# Side-chain preferences of a minibinder against a SnoaL-like protein

The binder covered a surface of the target, a SnoaL-like protein from Streptomyces, made up of a proline-containing loop, a short strand, and a helix with the loop that follows it. This surface offered aromatic rings, exposed backbone and several charged side chains.

Target sequence: MVAKFVRAWESADLDALVALLPDDVFMSMPPTPFEYQGRDVVARCCAGIFRADRRFDLIPTRANGQPAFGAYLHSPNGISLGTGRYVLTLTGDRICAMQC

Starting 94-residue minibinder: SNLPKTGVLIINLNVIKRKDGTFRARAYIRPAEDPDMPEEQIMAFTAKSEKEVDRYIEMLRPHLMFMFNAKELVVLEAVRNGKIIHIRFRMTLN

Here is the predicted structure of the unmutated complex.
């Protein structure tokens, strides 16, 4: 599951990503206070992140009991920019929550 | 969850002051051409003060435009009293 998420995100494969989300998936974007709920609205947020051919490398990091990654915006010039930390909450084979 | 990907959407943001003094905001959405369609909640936030509510509403416009890849977001209605803030937006999609 985690490997499927990383592959989908790094390739900006929105269809593969949406396949991992339940109808009631939750997403937050700290430090903003906004809580998004629903597969359709979360998919739209992700589509926005991948616009302008943005591509990310996800580097595993420590999170107590949850899969977590540093997200680094890929630069063709060899400079990757840290954009934040993703934390996933899993239920079975699905991602029920994302903190991005 | 079956929001249109083109056209015009109506967003209703309702903010209510709770008894403990905090504010709870919920945003609801529907297609503009079908006013009888039930609205779907898409986003919420909690704020500790009315000043914080105002700051979060200011942040909300760019977030909504980013999330929906919107061409335009226009305030249609804004009403406020000491317990309730209501803002209706018309959002035109690309």
């Amino acid at each position: 599951m985690v490997a499927k998420f990383v592959r989908a995100w790094e390739s900006a494969d929105l269809d593969a990503l949406v396949a991992l989300l339940p109808d009631d998936v939750f997403m937050s974007m700290p430090p903003t206070p906004f809580e998004y709920q629903g597969r359709d609205v979360v998919a739209r947020c992700c589509a926005g992140i991948f616009r302008a051919d943005r591509r990310f490398d996800l580097i595993p990091t420590r999170a107590n009991g949850q899969p977590a990654f540093g997200a680094y915006l890929h630069s063709p010039n060899g400079i990757s920019l840290g954009t934040g930390r993703y934390v996933l909450t899993l239920t079975g084979d699905r991602i029920c929550a994302m903190q991005c | 969850s079956n929001l249109p990907k083109t056209g015009v959407l109506i967003i209703n943001l309702n903010v209510i002051k709770r008894k403990d003094g905090t504010f709870r905001a919920r945003a609801y959405i529907r297609p503009a051409e079908d006013p009888d369609m039930p609205e779907e909640q898409i986003m919420a936030f909690t704020a500790k003060s009315e000043k914080e509510v105002d700051r979060y509403i200011e942040m909300l416009r760019p977030h909504l435009m980013f999330m929906f890849n919107a061409k335009e977001l226009v305030v249609l209605e804004a009403v406020r009293n000491g317990k309730i803030i209501h803002i209706r937006f018309r959002m035109t999609l690309n």

All structures and binding changes described here were predicted by a computational model, not observed experimentally. Each round made substitutions in the baseline, the best binder up to that point, and was judged against it.

## 1. F68I

Phe68, in the binder's helix, lay against target Arg44. Taken alone, the F68I variant was predicted to bind about as tightly as the baseline and was not kept. Ile68 touched target Arg44 and Cys45 while neighbouring contacts shifted, suggesting that the ring was dispensable.

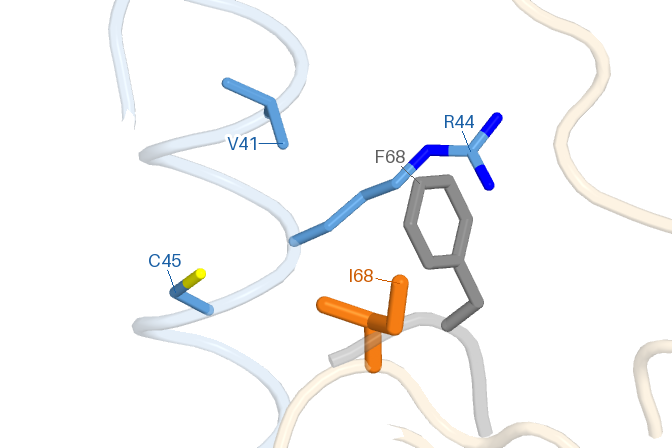
F68I near target Val41, Arg44 and Cys45, with the old side chain gray, the new one orange and target residues blue. Each close-up shows one of several predicted models, with close polar atoms joined by dashes; a bond that most other predictions lack is treated as absent in the text.

## 2. K5H/F45D/F68Y/N69Y

Binder Lys5 grazed target Arg44, Phe45 covered target Pro33 and Phe34, Phe68 met target Arg44, and Asn69 met target Arg51. The model suggested that these substitutions severely hindered recognition, so the baseline stood. No reliable pose emerged. Placing aspartate against nonpolar rings was a plausible cause, though not an isolated one.

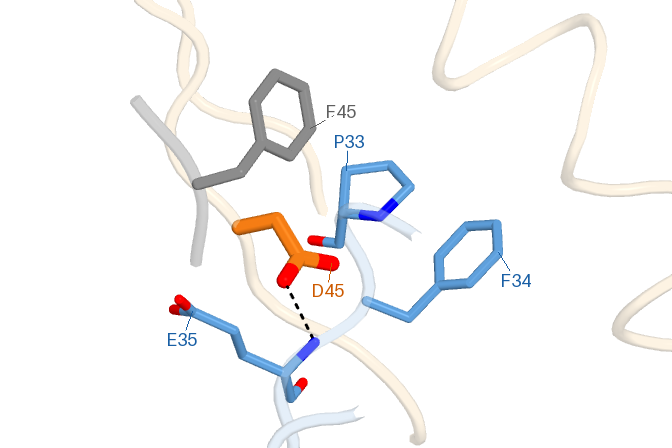
F45D beside target Pro33, Phe34 and Glu35.

## 3. F45Q/M67Q

Binder Phe45 rested on target Pro33 and Phe34, and Met67 on target Tyr36, Val41 and Cys45. With both changed to glutamine, binding was expected to be far poorer, and the pair was dropped. The binder could not be placed with confidence, perhaps because polar amides replaced hydrophobic contacts poorly.

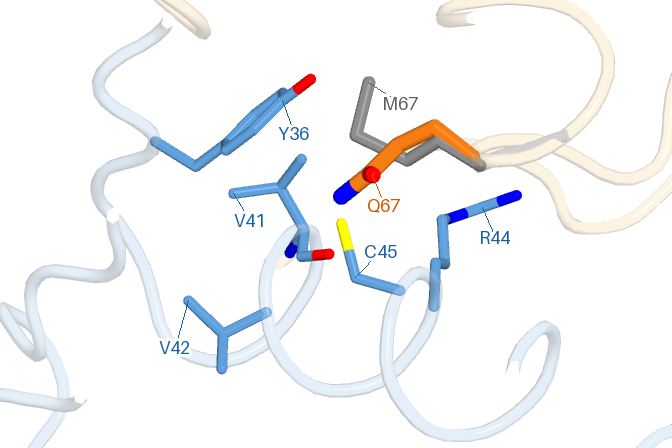
M67Q, laid onto the earlier design's pose, near target Tyr36, Val41, Arg44 and Cys45.

## 4. H63Q

His63, in the binder's helix, touched target Phe34 and hydrogen-bonded to target Tyr36. Carrying H63Q, the binder was predicted to bind more readily and became the baseline. Gln63 kept both interactions and also packed against that tyrosine, although binder Met67 lost target Val41. A slimmer side chain probably fitted beside the aromatic pair better than histidine's ring.

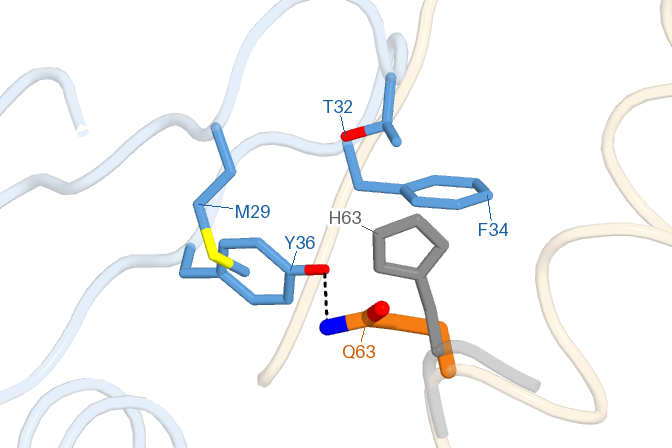
H63Q among target Met29, Thr32, Phe34 and Tyr36.

## 5. S1Y/F66N

The backbone of binder Ser1 hydrogen-bonded to target Asp40. Phe66, in the binder's helix, covered target Gly48 and Ile49, and its backbone bonded to target Arg51. The S1Y/F66N variant was predicted to bind about as tightly as the baseline, which stayed. Tyr1 reached target Leu14, Asp15, Val18 and Ala43, while Asn66 lost target Ile49 but added a hydrogen bond to target Arg51. These gains may have offset the lost packing.

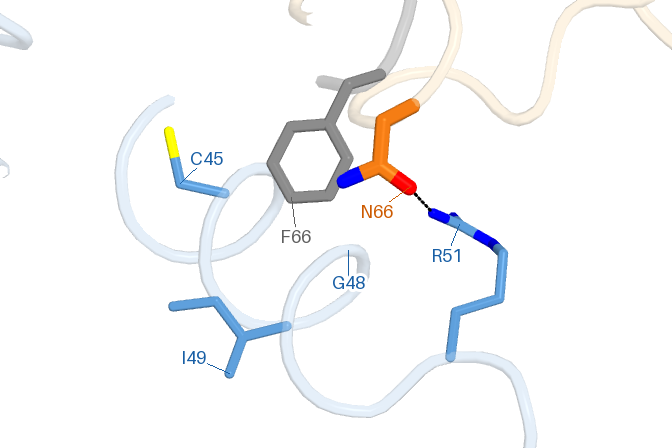
F66N near target Cys45, Gly48, Ile49 and Arg51.

## 6. L3H/K5Y/F45V/Q63W

Binder Leu3 contacted target Asp40, Val41 and Arg44, and Lys5 brushed that arginine. Binder Phe45 met target Pro33 and Phe34, and Gln63 met target Phe34 and Tyr36. Modelling suggested that the combination greatly hindered recognition, and it was discarded. It gave no dependable pose; valine may have covered too little, or tryptophan crowded the site.

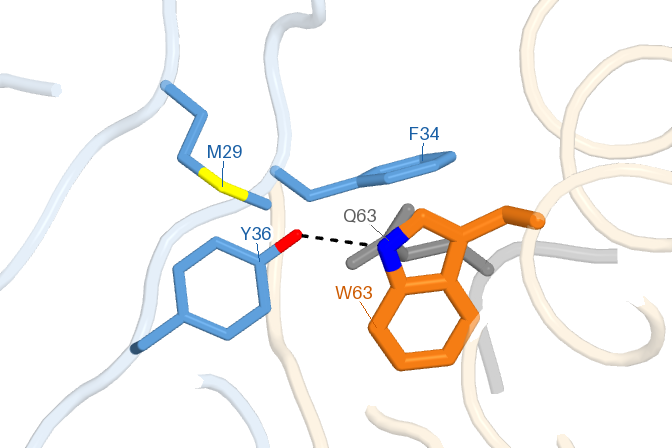
Q63W beside target Met29, Phe34 and Tyr36.

## 7. S1P/F66N

Binder Ser1 bonded to target Asp40, and Phe66 engaged target Gly48, Ile49 and Arg51. With S1P/F66N, binding was expected to be comparable, leaving the baseline in place. Pro1 only skimmed the aspartate, whereas Asn66 hydrogen-bonded to the target's Gly48 backbone and Arg51. Polar contacts apparently could stand in for the ring.

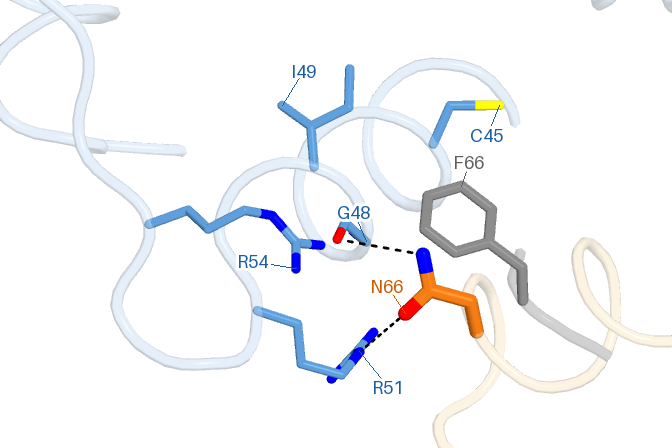
F66N with target Cys45, Gly48, Ile49, Arg51 and Arg54.

## 8. S1P/Q41A/L60Y/F66E

Binder Ser1 and Phe66 had the contacts just described, Gln41 grazed target Gln37, and Leu60 leaned on target Phe34. With these substitutions, the binder was predicted to bind less readily and was set aside. Ala41 brushed target Val41, Tyr60 still met target Phe34, and Glu66 formed a salt bridge with target Arg54. Tyrosine's bulk may have outweighed the new charge pair, but the effects were not separated.

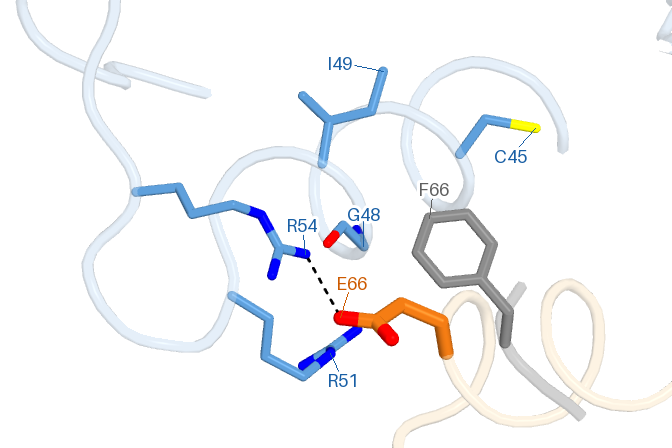
F66E near target Gly48, Ile49, Arg51 and Arg54.

## 9. L3P/F45G

Binder Leu3 touched target Asp40, Val41 and Arg44, bonding to the last through its backbone, and Phe45 covered target Pro33 and Phe34. The L3P/F45G variant was predicted to bind far less tightly and was rejected. No trustworthy pose was found. Glycine removes the side chain and tends to destabilize strands, while proline restricts the backbone, so either could have contributed.

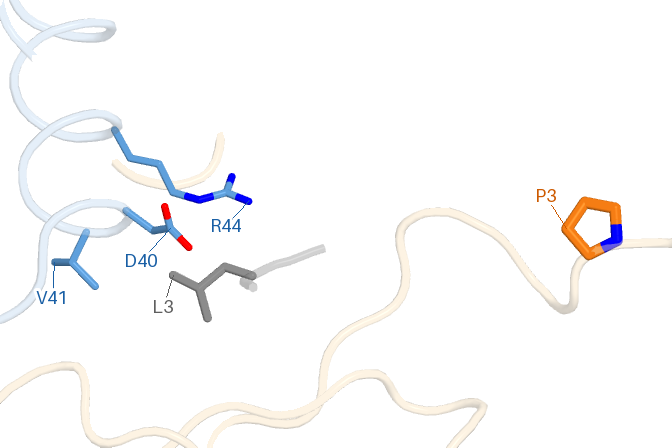
L3P, laid onto the earlier design's pose, near target Asp40, Val41 and Arg44.

## 10. Y56I/F68L

In the binder's helix, Tyr56 touched target Pro33 and Phe68 touched target Arg44. The model suggested that Y56I/F68L left recognition essentially unaffected, and the baseline remained. Both contacts persisted and Ile56 also reached target Phe34, so aliphatic side chains seemed sufficient.

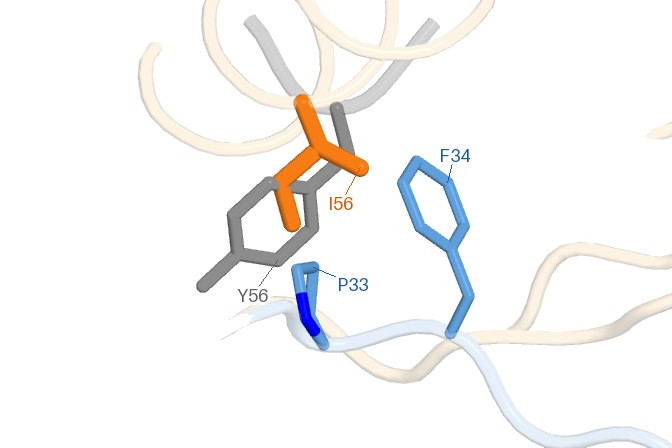
Y56I beside target Pro33 and Phe34.

## 11. Y28L/I29A

Tyr28 and Ile29, in the binder's second strand, had no persistent target contact. With Y28L/I29A, binding was expected to be better, and this variant became the baseline. Neither new residue engaged the target steadily, so the contacts did not explain the gain.

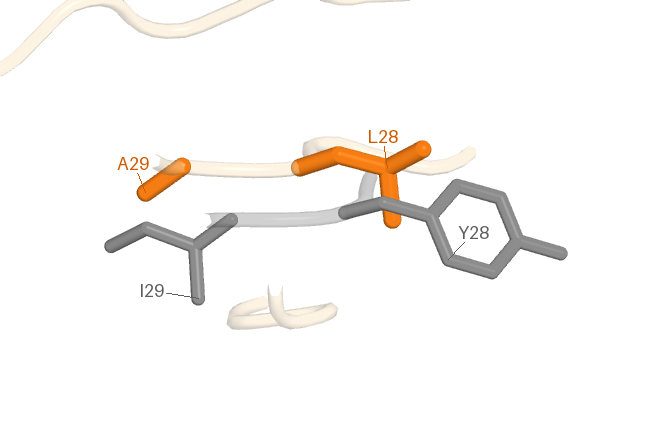
Y28L/I29A, with no target residue close enough to draw.

## 12. P4D/M43R/Q63Y/F68R

Binder Pro4 skimmed target Arg44 and Phe68 rested on it, while Met43 and Gln63 both met target Phe34 and Tyr36. So altered, the binder was predicted to bind far less readily and was not kept. Its placement was uncertain. Arginine may have suited neither the aromatic patch nor the positive charge of target Arg44.

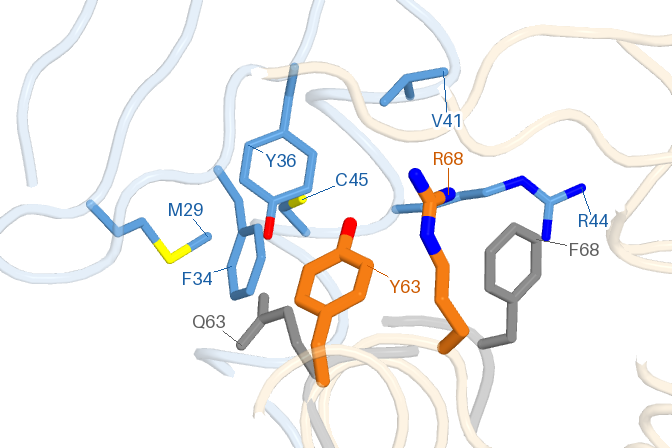
Q63Y/F68R, laid onto the earlier design's pose, near target Phe34, Tyr36, Arg44 and Cys45.

## 13. E40R/F68Y

Glu40, in the binder's third strand, sat near the like-charged target Asp40, and Phe68 met target Arg44. The E40R/F68Y variant was predicted to bind about as tightly as the baseline, which was retained. Tyr68 kept its contact, but Arg40 found no steady partner and binder Ser1 lost its packing against the aspartate. The repulsion had probably cost little.

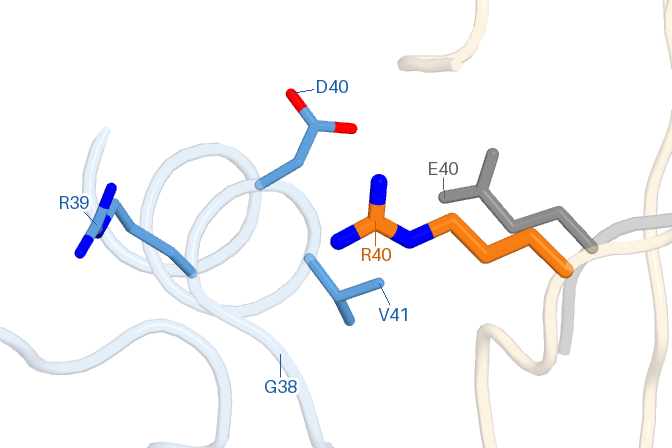
E40R near target Gly38, Arg39, Asp40 and Val41.

## 14. Q63T/F68M

Binder Gln63 touched target Phe34 and hydrogen-bonded to target Tyr36, while Phe68 lay on target Arg44. Modelling suggested that Q63T/F68M had little effect on recognition, so the baseline held. Met68 retained the arginine contact and Thr63 kept only target Phe34, implying that the hydrogen bond was not essential.

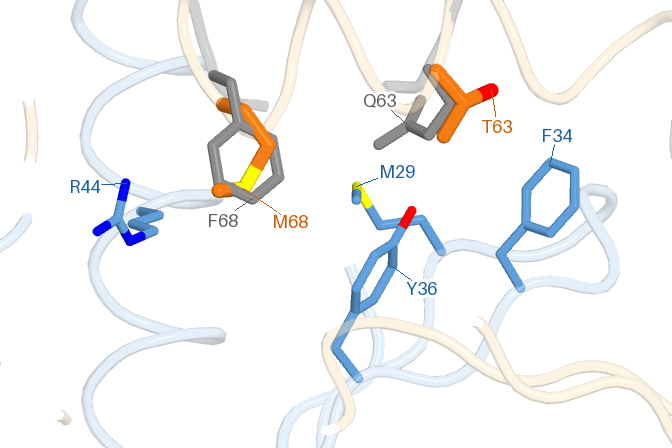
Q63T/F68M with target Met29, Phe34, Tyr36 and Arg44.

## 15. L3N/F45M/Y56V/L60T

The backbone of binder Leu3 bonded to target Arg44, and binder Phe45, Tyr56 and Leu60 together covered target Pro33 and Phe34. With all four replaced, binding was expected to be far poorer, and the variant was dropped. Asn3 lost the bond, although binder Asn2 took it up. Val56 reached target Phe34, but Met45 lost that ring and Thr60 scarcely met it, so thinner coverage was a likely cause.

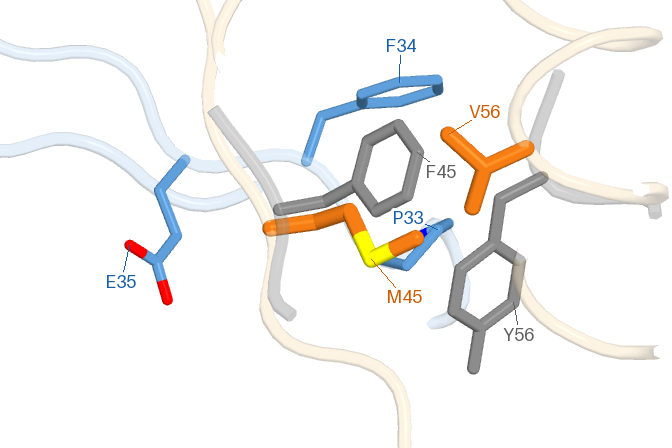
F45M/Y56V beside target Pro33, Phe34 and Glu35.

## 16. F66Y

Binder Phe66 lay over target Gly48 and Ile49, its backbone bonded to target Arg51. Carrying F66Y, the binder was predicted to bind less readily and was rejected. Tyr66 added hydrogen bonds to target Arg54 and the backbone of target Gly48 and Ile49, but stopped packing on the isoleucine. Asparagine had also lost that packing without evident harm, so accommodating the larger, hydroxylated ring may have been the cost.

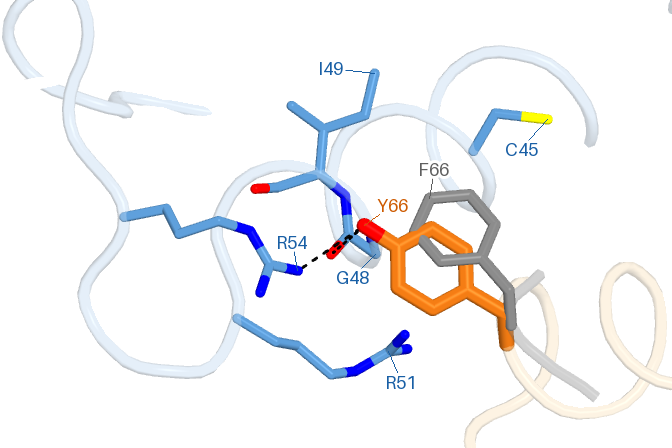
F66Y near target Gly48, Ile49, Arg51 and Arg54.

## 17. L60E/Q63R

Binder Leu60 and Gln63 both touched target Phe34, and the glutamine also bonded to target Tyr36. The L60E/Q63R variant was predicted to bind far less tightly and was discarded. Both new residues met the phenylalanine, and Glu60 took over the hydrogen bond that Arg63 lacked. Partly burying two charges against an aromatic ring was probably costly.

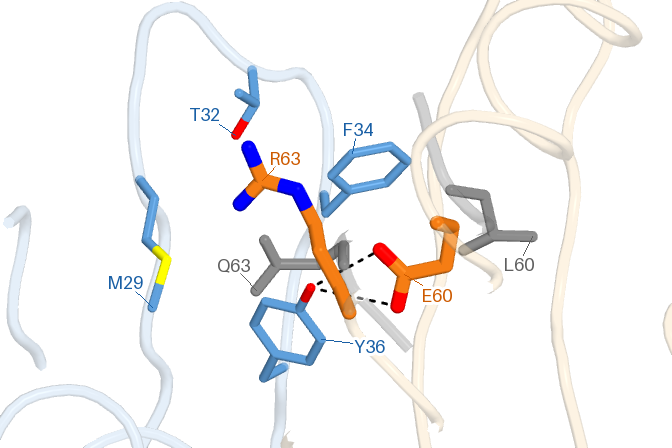
L60E/Q63R among target Met29, Thr32, Phe34 and Tyr36.

## 18. M43I/L60A/Q63E/F66N

Binder Met43 and Gln63 contacted target Phe34 and Tyr36, Leu60 met target Phe34, and Phe66 engaged target Gly48, Ile49 and Arg51. The model suggested that these substitutions enhanced recognition, and they entered the baseline. Ile43, Ala60 and Glu63 preserved their predecessors' contacts, and Asn66 hydrogen-bonded to target Gly48 and Arg51. Binder Met67 gained target Arg44 as Leu3 lost its bond there. More compact side chains may have fitted better, but none could be credited alone.

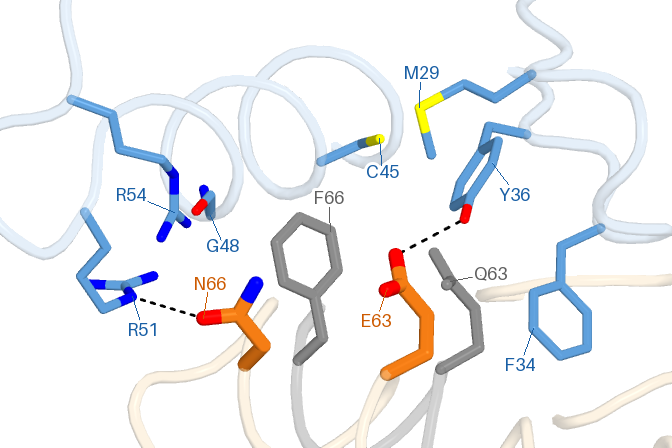
Q63E/F66N with target Phe34, Tyr36, Gly48 and Arg51.

## What the target wants from a binder

The best design carried Y28L/I29A/M43I/L60A/H63E/F66N. It had a confidently modelled interface and was predicted to bind far better than the start.

Final sequence: SNLPKTGVLIINLNVIKRKDGTFRARALARPAEDPDMPEEQIIAFTAKSEKEVDRYIEMARPELMNMFNAKELVVLEAVRNGKIIHIRFRMTLN

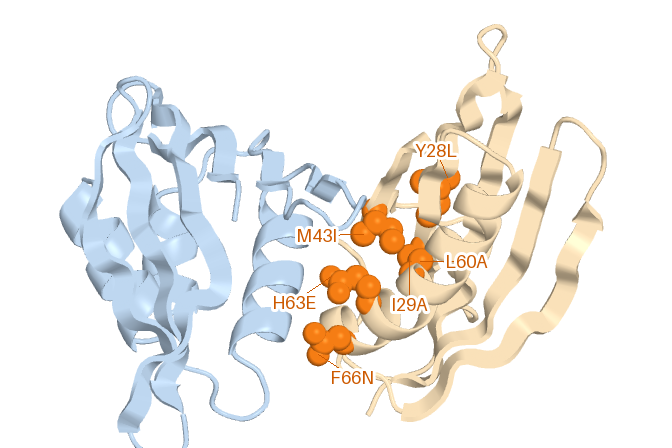
The whole final complex, with the target pale blue, the binder pale orange and side chains that differ from the start as orange spheres.

The predictions favored mostly nonpolar coverage of target Pro33, Phe34 and Tyr36, supplied by binder Ile43, Phe45, Tyr56, Met59, Ala60 and Met67. Every variant lacking Phe45 fared far worse, although each carried other substitutions. Target Glu35 paired with the backbone of binder Ala44 and formed a salt bridge with binder Arg24, neither of which was varied.

At binder position 63, the predictions favored glutamine or, in combination, glutamate, each bonding to target Tyr36; threonine was tolerated. Position 66 accepted phenylalanine or asparagine against target Gly48 and Arg51, and position 68 accepted various uncharged, largely hydrophobic side chains against target Arg44. The smaller Leu28/Ala29 pair was favored without steady target contact.

The predictions argued against tyrosine at binder position 66 and, on combined substitutions only, against arginine or large rings at 63, tyrosine or polar residues at 60, glutamine at 67, and arginine at 43 or 68. An added hydrogen bond or salt bridge did not ensure better predicted binding.